Biochemist: The target is a DUF2829 domain-containing protein from Bacillota: MKFERAFKFMQAGEKIKLPSWGGYWYWDDEKKTVIMHTKDGKEMDIRETERVIYTLSNIFDDGWVLADEENCPELGGVATFGFDEAVKYLKRGFKVKRKGWNGKDQYIELATNVSFKTPNDEVINVDHADMGNKAVAFHGTSGIQLGWLVSQSDMLSNDWIFVED

The starting nanobody, numbered sequentially along its chain, is: EVQLVESGGGLVQPGGSLRLSCAASGGTISNTIMGWFRQAPGKEREFVAAIYTSYGIRAYADSVKGRFTISADNSKNTAYLQMNSLKPEDTAVYYCAKADGANKFDWGQGTLVTVSS

Modelled complex:
């Protein structure tokens, strides 16, 4: 992703990295700055680094990803989030999953402008008093289910993670 | 093509102040890195200050901290360097820079600052 999108994730409390990095960046909301967590486990204010302008120039890379336990050597324990945050991220257009889901490429995302065609070629636009034309889509091993059925286990778990675009 | 034009340089006495301007054209400074560098005669170009313009993250060389302030006005497409408490060692040609990618910069022509009694 481009840095501008990655920065919104940082402001939401996420860690971001370039794919080749052993460490990550995160936002310090009190200092209003980026903190670099280096591959050696040290934390530094990005403003205090040697060659600061070259370090900042990484914002032009379009390969930004969320740092997690699978892609970041310095995350010895994964930063995960609860279902309340998962729903917030769904509404912002992000793909999310349970870390514990065993199926390959399983995740949920928000579908908008939902419509369907009848056997007689009539197009019906979904319109609901509370949900409008939206649904949560589940990408499962057997295909896409429009209208994901959340369990209590899903709602009460704190192992929610992002899926990359 | 982005063009950067510095202005505001001149002769000033020690302890004095100057404000440098860097007007950009052919591209926006919004959501970029703007910087100031300086080069004294016979020396290498050195970093002075940088700003990430969308969030106002600012960095300074140790030699200018507390005396110099970098700023940007995205609506005027212009970066500034306010230089206070000037010293003879601040004498240099000051260059504006805009990040043009990783480790790549667009440069201005430079403006001369002379601090002398």
């Amino acid at each position: 992703m481009k840095f501008e999108r990655a920065f919104k994730f940082m402001q939401a409390g996420e860690k971001i990295k370039l794919p080749s990095w052993g460490g990550y960046w995160y936002w310090d909301d009190e200092k209003k700055t980026v903190i670099m967590h280096t591959k050696d486990g040290k934390e530094m204010d990005i403003r205090e680094t040697e060659r600061v302008i070259y370090t900042l120039s990484n914002i032009f890379d379009d390969g930004w990803v969320l740092a997690d336990e699978e892609n970041c050597p310095e995350l010895g324990g994964v930063a995960t989030f609860g279902f309340d945050e998962a729903v917030k991220y769904l509404k912002r257009g992000f793909k999310v999953k349970r870390k514990g889901w065993n199926g390959k490429d399983q995740y949920i995302e928000l579908a908008t402008n939902v419509s369907f065609k009848t056997p007689n070629d009539e197009v019906i636009n979904v319109d609901h008093a509370d949900m409008g034309n939206k649904a949560v889509a589940f990408h499962g091993t057997s295909g896409i289910q429009l209208g994901w059925l959340v369990s209590q286990s899903d709602m009460l778990s704190n192992d929610w993670i992002f899926v990359e675009d | 093509e982005v063009q950067l034009v510095e202005s505001g340089g001149g002769l000033v006495q020690p302890g004095g102040s100057l404000r440098l301007s860097c007007a950009a054209s052919g591209g926006t400074i919004s959501n970029t890195i703007m910087g100031w560098f300086r080069q004294a005669p016979g020396k290498e170009r050195e970093f002075v200050a940088a700003i990430y313009t969308s969030y106002g993250i600012r960095a300074y060389a140790d030699s200018v901290k507390g005396r110099f302030t970098i700023s940007a006005d995205n609506s005027k497409n212009t970066a500034y360097l306010q230089m206070n408490s000037l010293k003879p060692e601040d004498t240099a040609v000051y260059y504006c820079a805009k990040a043009d990618g990783a480790n790549k910069f667009d440069w201005g022509q430079g403006t001369l600052v002379t601090v002398s009694s």

Structural biologist: All the structures and binding outcomes here are computed predictions, not measurements.

Biochemist: The first variant is I33L, Y55N, R58W and N103S. The binder's Ile33 rests on target Ile53, Leu56, Ser57 and Ile59, its Tyr55 on Phe7 and its Asn103 on Tyr54, while its Arg58 grazes Arg47. Is binding up, down or flat?

Structural biologist: Down, in the prediction. No reliable pose emerges, so contacts can't tell us which swap is responsible.

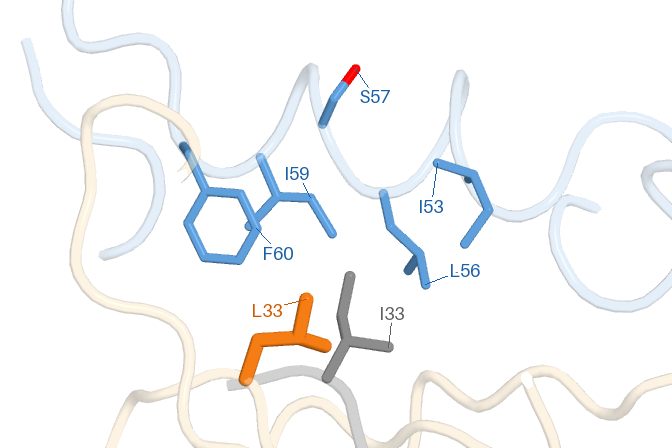
I33L, with the old side chain gray, the new one orange, and target Ile53, Leu56, Ser57, Ile59 and Phe60 blue. Each close-up shows one of several predicted models, with close polar atoms joined by dashes; a bond that most other predictions lack is treated as absent in the text.

Biochemist: The binder's Ala59 sits against target Arg47 and Val52, and its Ala102 brushes Ser57 and Phe60. Any binding benefit from A59Y, A102Q and N103W?

Structural biologist: None, it's a predicted liability, and the binder's placement is uncertain. All three side chains grow, so crowding is one possibility.

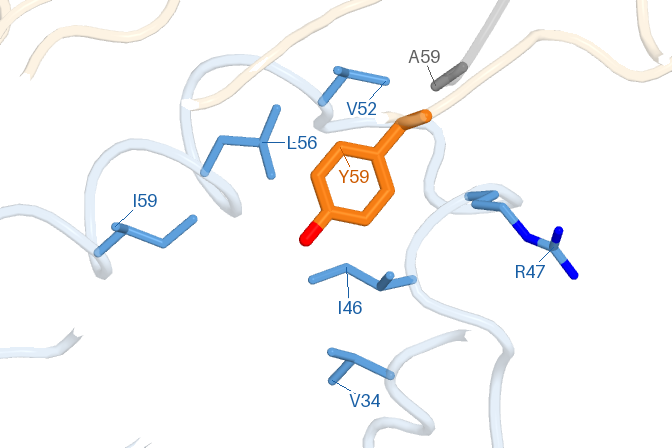
A59Y among target Val34, Ile46, Arg47, Val52, Leu56 and Ile59.

Biochemist: The binder's Tyr52 lies on target Phe3 and Ile59, and its Ala99 on Phe60. What do Y52D, Y55P, A99Q and A102S do to affinity?

Structural biologist: They lower predicted affinity and leave no trustworthy pose. Removing two aromatic rings from a hydrophobic patch may be the cost, though neither swap is isolated.

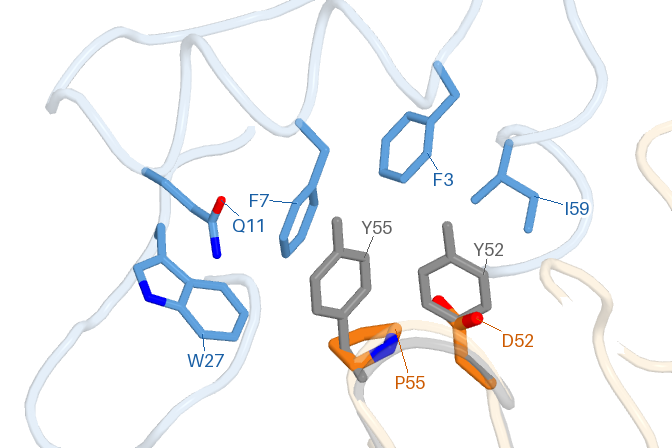
Y52D and Y55P laid onto the earlier pose, near target Phe3, Phe7 and Ile59.

Biochemist: Next are T53Q, R58I and G101R. Binder Thr53 has no steady contact, Arg58 grazes target Arg47, and Gly101 skims target Ser57 and Phe60. Up, down or flat?

Structural biologist: Far up, as modelled, and this becomes the baseline. The new side chains touch no more than the old, but their neighbours rearrange. The binder's Tyr52 trades target Phe3 for Phe60, its Tyr55 picks up Phe3, its Ile57 moves from Arg47 to Leu56, and its Ile33 releases Ile59. The loops may settle better on the hydrophobic surface, but no single swap can take the credit.

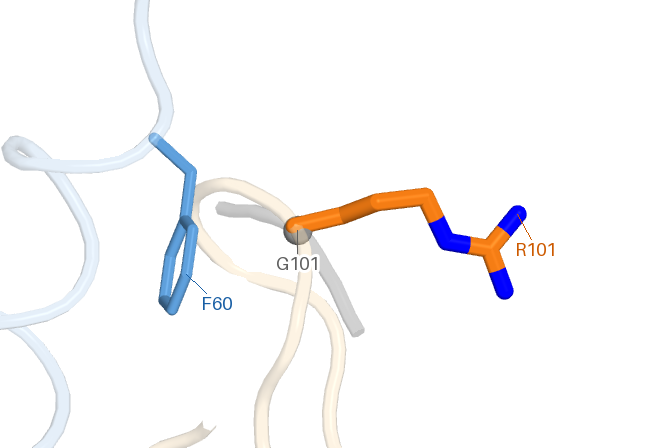
G101R beside target Phe60.

Biochemist: Now the binder's Ile33 contacts target Ile53, Leu56 and Phe60, its Tyr55 covers Phe3, Phe7 and Ile59, and its Asn31 just reaches Phe60. Any benefit from N31D, I33L, Y55T and A102I?

Structural biologist: None. Predicted binding is far worse, with no dependable pose. Threonine probably can't cover what the tyrosine ring does, though the other swaps may contribute.

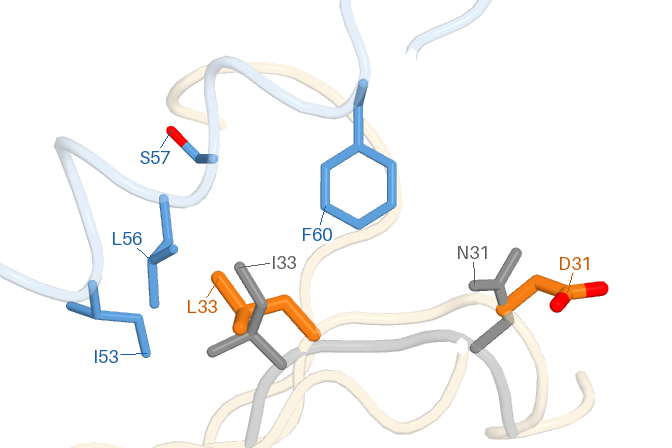
I33L and N31D with target Ile53, Leu56, Ser57 and Phe60.

Biochemist: What does N31M alone do to affinity, given the asparagine's faint contact with target Phe60?

Structural biologist: It lowers computed affinity. Methionine only brushes Phe60 too, so the contacts don't explain the drop.

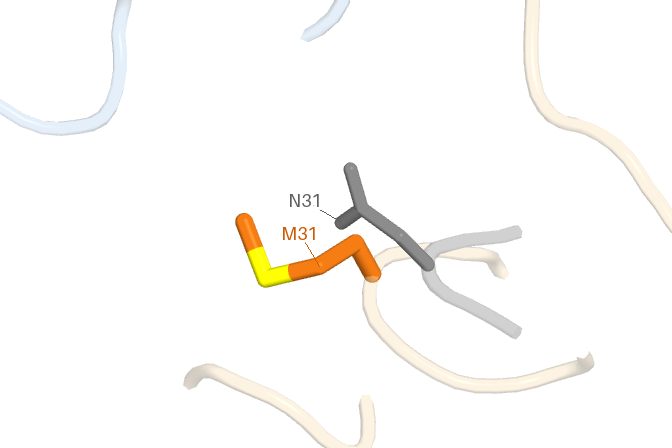
N31M, with no target residue close enough to be drawn.

Biochemist: Consider Y52V, I58P, N103K and F105W. The binder's Tyr52 meets target Ile59 and Phe60, its Ile58 grazes Arg47, its Asn103 has a backbone hydrogen bond to Ser57, and its Phe105 rests on Ile53 and Tyr54. Up, down or flat?

Structural biologist: Predicted binding is down, and the pose shifts. The binder's Val52 meets target Leu56 and Ile59, its Pro58 meets Arg47, its Lys103 Ser57, and its Trp105 Ile53. Binder Arg101 engages target Phe60 and Asp62. However, binder Ile33 and Phe37 lose target Ile53, and binder Ile57 loses Leu56, which may outweigh the gains.

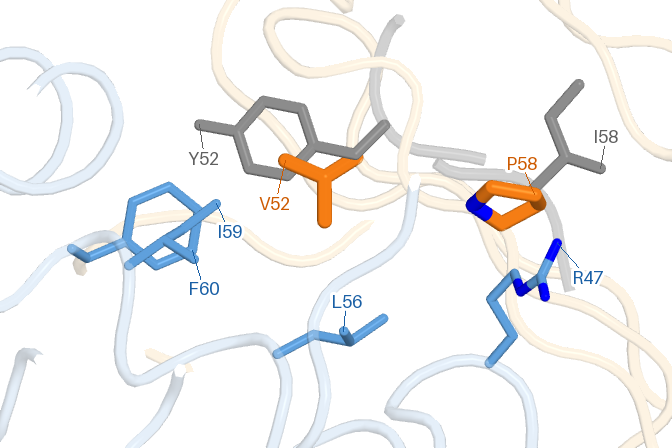
Y52V and I58P with target Arg47, Leu56, Ile59 and Phe60.

Biochemist: Binder Ile57 leans on target Leu56, while binder Asp100 and Arg101 lightly touch Phe60. Any benefit from Y52F, I57V, D100S and R101N?

Structural biologist: No predicted benefit, no harm, so the baseline stays. Binder Phe52 covers target Leu56, Ile59 and Phe60, and Val57 keeps Leu56, though the hydrogen bond to target Ser57 goes. The hydroxyl of binder Tyr52 looks dispensable here.

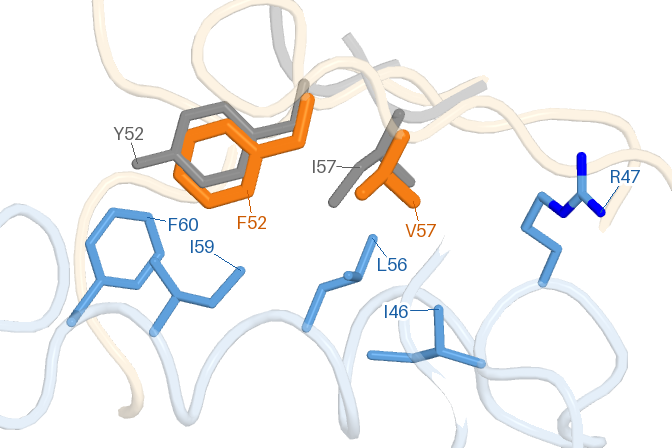
Y52F and I57V with target Ile46, Arg47, Leu56, Ile59 and Phe60.

Biochemist: Binder Arg101 only skims target Ser57 and Phe60. What does R101E do to affinity?

Structural biologist: Nothing meaningful; modelled affinity holds steady. Glutamate skims the same residues, suggesting that charge here matters little in this baseline.

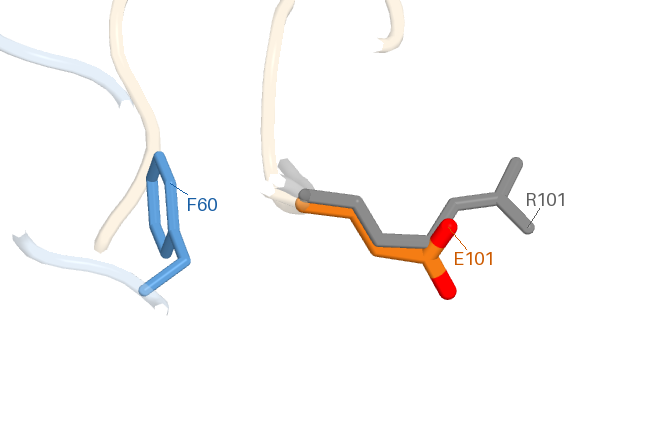
R101E beside target Phe60.

Biochemist: Take T32V, Y55K and I57L. The binder's Thr32 grazes target Phe60, its Tyr55 covers Phe3, Phe7 and Ile59, and its Ile57 meets Leu56. Up, down or flat?

Structural biologist: Far down, by prediction, with no convincing placement. Putting a charge in place of a ring on that hydrophobic patch is a plausible cause, but it isn't tested alone.

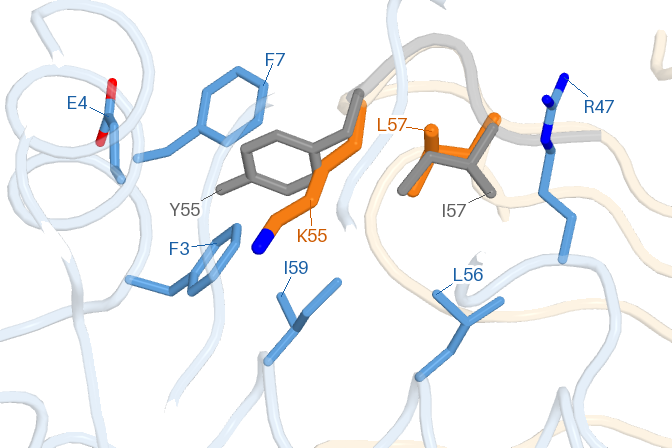
Y55K and I57L laid onto the earlier pose, near target Phe3, Phe7, Leu56 and Ile59.

Biochemist: Any benefit from G35F, I57L and F105Y? The binder's Gly35 scarcely reaches target Ile53, and its Phe105 lies against Ile53 and Tyr54.

Structural biologist: None, it's a modelled liability. Binder Phe35 and Tyr105 only graze target Ile53, and Leu57 turns to target Val34 and Ile46. The binder's Ile33 loses Ile53, its Tyr52 loses Phe60, and its Asn103 loses the Ser57 bond. Binder Asp62 also nears the like-charged target Glu50. Looser packing and repulsion could both contribute.

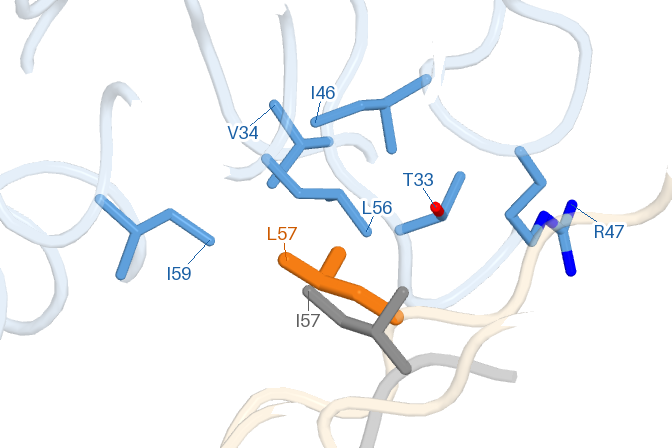
I57L among target Val34, Ile46, Arg47 and Leu56.

Biochemist: What do A102S, N103K and F105W do to affinity? The binder's Ala102 brushes target Ser57 and Phe60, its Asn103 bonds to Ser57, and its Phe105 meets Ile53 and Tyr54.

Structural biologist: Predicted affinity holds steady. The binder's Ser102 has no lasting contact, its Lys103 grazes target Phe60, and its Trp105 keeps only Ile53. Binder Arg101 gains a hydrogen bond to the Phe60 backbone and a salt bridge with target Asp62, while binder Ile33 loses Ile53. Gains and losses may cancel.

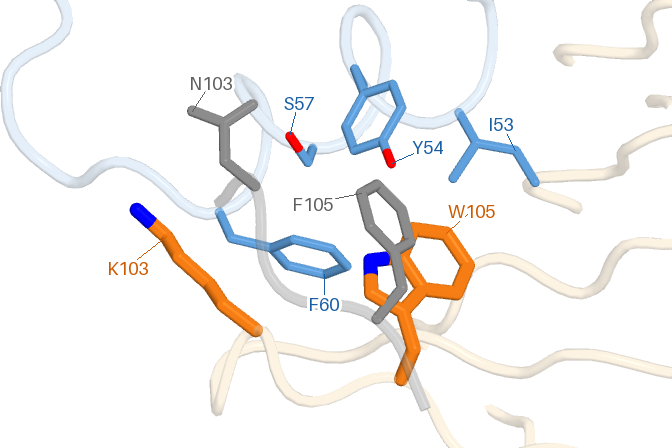
F105W and N103K with target Ile53, Tyr54, Ser57 and Phe60.

Biochemist: Now T32S, Y52G, A99L and A102S. Binder Tyr52 rests on target Ile59 and Phe60, and the other three graze Phe60. Up, down or flat?

Structural biologist: Far down, as computed. Binder Ser32, Gly52 and Ser102 make no steady contact, Leu99 meets target Ser57, and the hydrogen bond to Ser57 disappears. Binder Ile33 gains target Ile59, and Arg101 bonds to target Phe60 and Asp62. I suspect those gains can't offset the gap left at binder position 52.

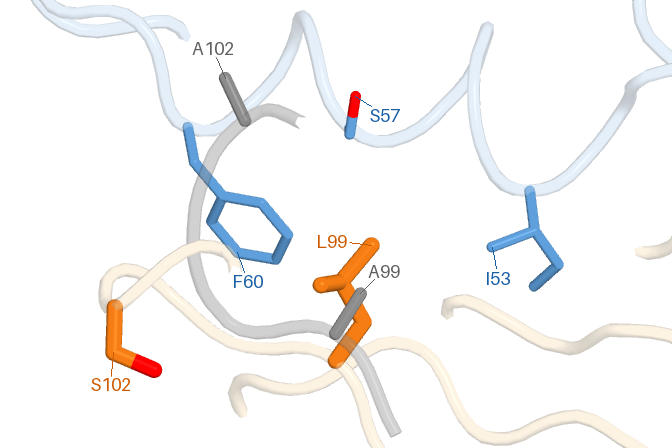
A99L and A102S with target Ile53, Ser57 and Phe60.

Biochemist: Any benefit from Y52V, Y55K, D100F and R101N? Between them, the two binder tyrosines cover target Phe3, Phe7, Ile59 and Phe60.

Structural biologist: None, it's a large predicted liability. The pose is unresolved, as in every variant so far that replaces binder Tyr55, which points toward that ring without proving it.

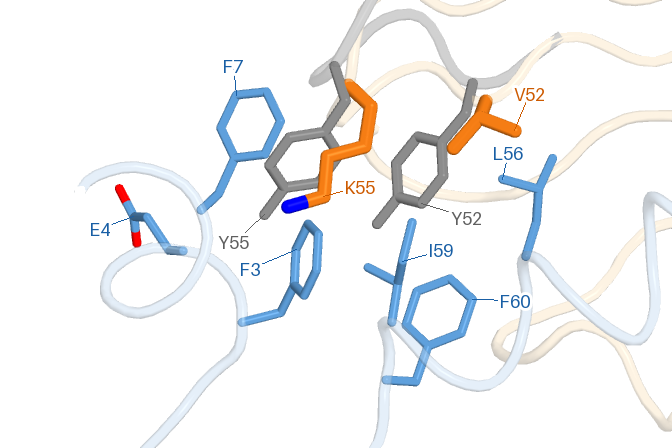
Y55K and Y52V laid onto the earlier pose, near target Phe3, Phe7, Leu56, Ile59 and Phe60.

Biochemist: What does Y52V alone do to affinity, taking that ring off target Ile59 and Phe60?

Structural biologist: It raises predicted affinity and becomes the baseline. Binder Val52 sits on target Leu56, and binder Ile33 regains Ile59. A compact hydrophobic side chain may let its neighbour settle while filling space that glycine would leave empty. The earlier losses with Y52V therefore seem to involve the accompanying swaps.

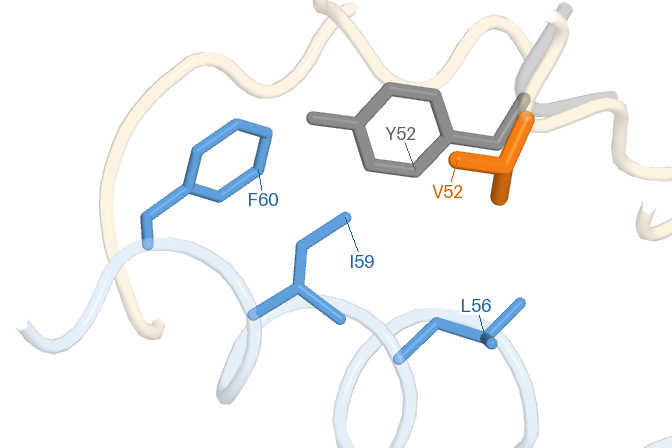
Y52V with target Leu56, Ile59 and Phe60.

Biochemist: Binder Asn103 still has its backbone hydrogen bond to target Ser57. With N103K, is binding up, down or flat?

Structural biologist: Flat in the prediction, so it isn't kept. Lysine retains the bond, plausibly because a backbone bond needs no particular side chain, and leans on target Tyr54. Binder Phe47 and Ala50 gain target Ile53, with no clear payoff.

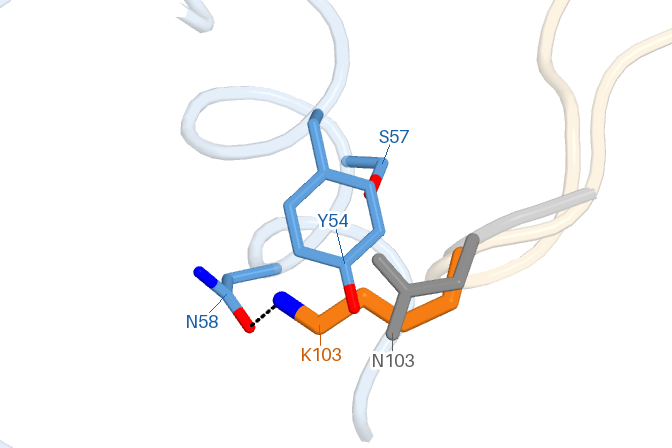
N103K with target Tyr54, Ser57 and Asn58.

Biochemist: Any benefit from T32S, A99L, A102S and N103K together? Binder Thr32, Ala99 and Ala102 only brush target Phe60, and Asn103 bonds to target Ser57.

Structural biologist: Yes, a predicted benefit, and this becomes the baseline. Binder Leu99 reaches target Ile53, and Lys103 forms a salt bridge with target Asp61. The binder's Ser32 still grazes Phe60, and its Ser102 has no steady partner. Its Phe47 and Ala50 gain Ile53, its Arg101 bonds to the Phe60 backbone, and its Ile33 loses Ser57. Added packing and charge pairing may work together. Three of these swaps also appear in the much poorer Y52G variant, which strengthens the suspicion against that glycine.

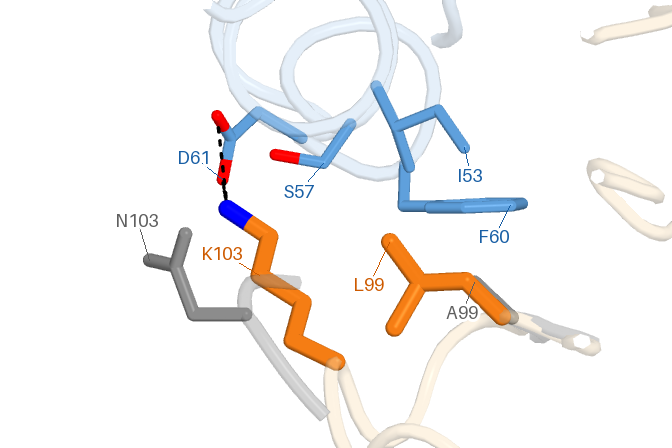
N103K and A99L, with the old binder laid onto the new pose, near target Ile53, Ser57, Phe60 and Asp61.

Biochemist: Binder Ser54 has no steady target contact. What does S54R do to affinity?

Structural biologist: Nothing meaningful is predicted, and the baseline stays. Arginine forms a salt bridge with target Glu4, but the pairing may only repay the cost of shedding water.

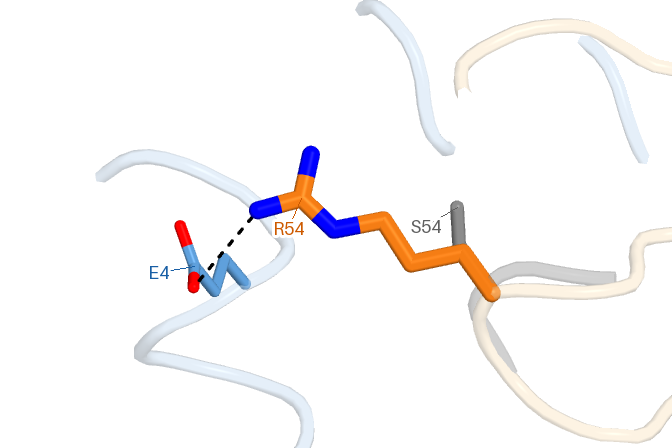
S54R beside target Glu4.

Biochemist: Which design is best overall?

Structural biologist: The one carrying T32S, Y52V, T53Q, R58I, A99L, G101R, A102S and N103K. It has a confidently modelled interface and far better predicted binding than the start: EVQLVESGGGLVQPGGSLRLSCAASGGTISNSIMGWFRQAPGKEREFVAAIVQSYGIIAYADSVKGRFTISADNSKNTAYLQMNSLKPEDTAVYYCAKLDRSKKFDWGQGTLVTVSS

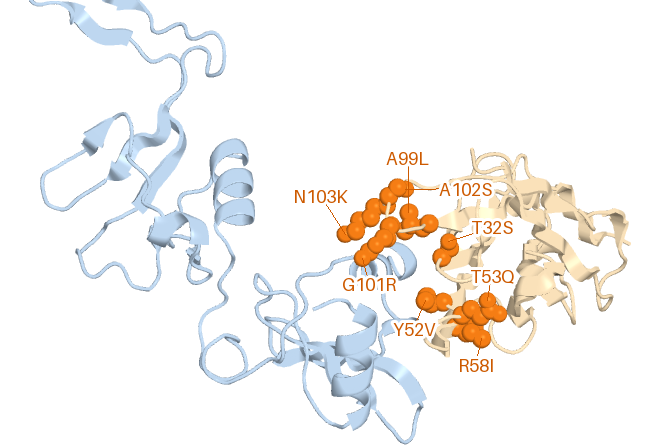
The final complex, with the target pale blue, the binder pale orange and side chains that differ from the start as orange spheres.

Biochemist: So what does this target want from a binder?

Structural biologist: The predictions favor close hydrophobic packing on the target helix bearing Val52, Ile53, Leu56, Ile59 and Phe60. Binder Ile33 spans much of it, and binder Phe37, Phe47, Ala50, Leu99 and Phe105 gather around target Ile53. They also favor compact, branched side chains at binder positions 52 and 57 against target Leu56, and an aromatic Tyr55 over target Phe3, Phe7 and Ile59.

Around that core, binder Lys65, Arg101 and Lys103 pair with target Glu48, Asp62 and Asp61, respectively, although an added salt bridge doesn't by itself ensure better predicted binding. The predictions argue against replacing binder Tyr55, shrinking position 52 to glycine, or loosening several hydrophobic contacts at once, with the caution that those lessons come from combined swaps.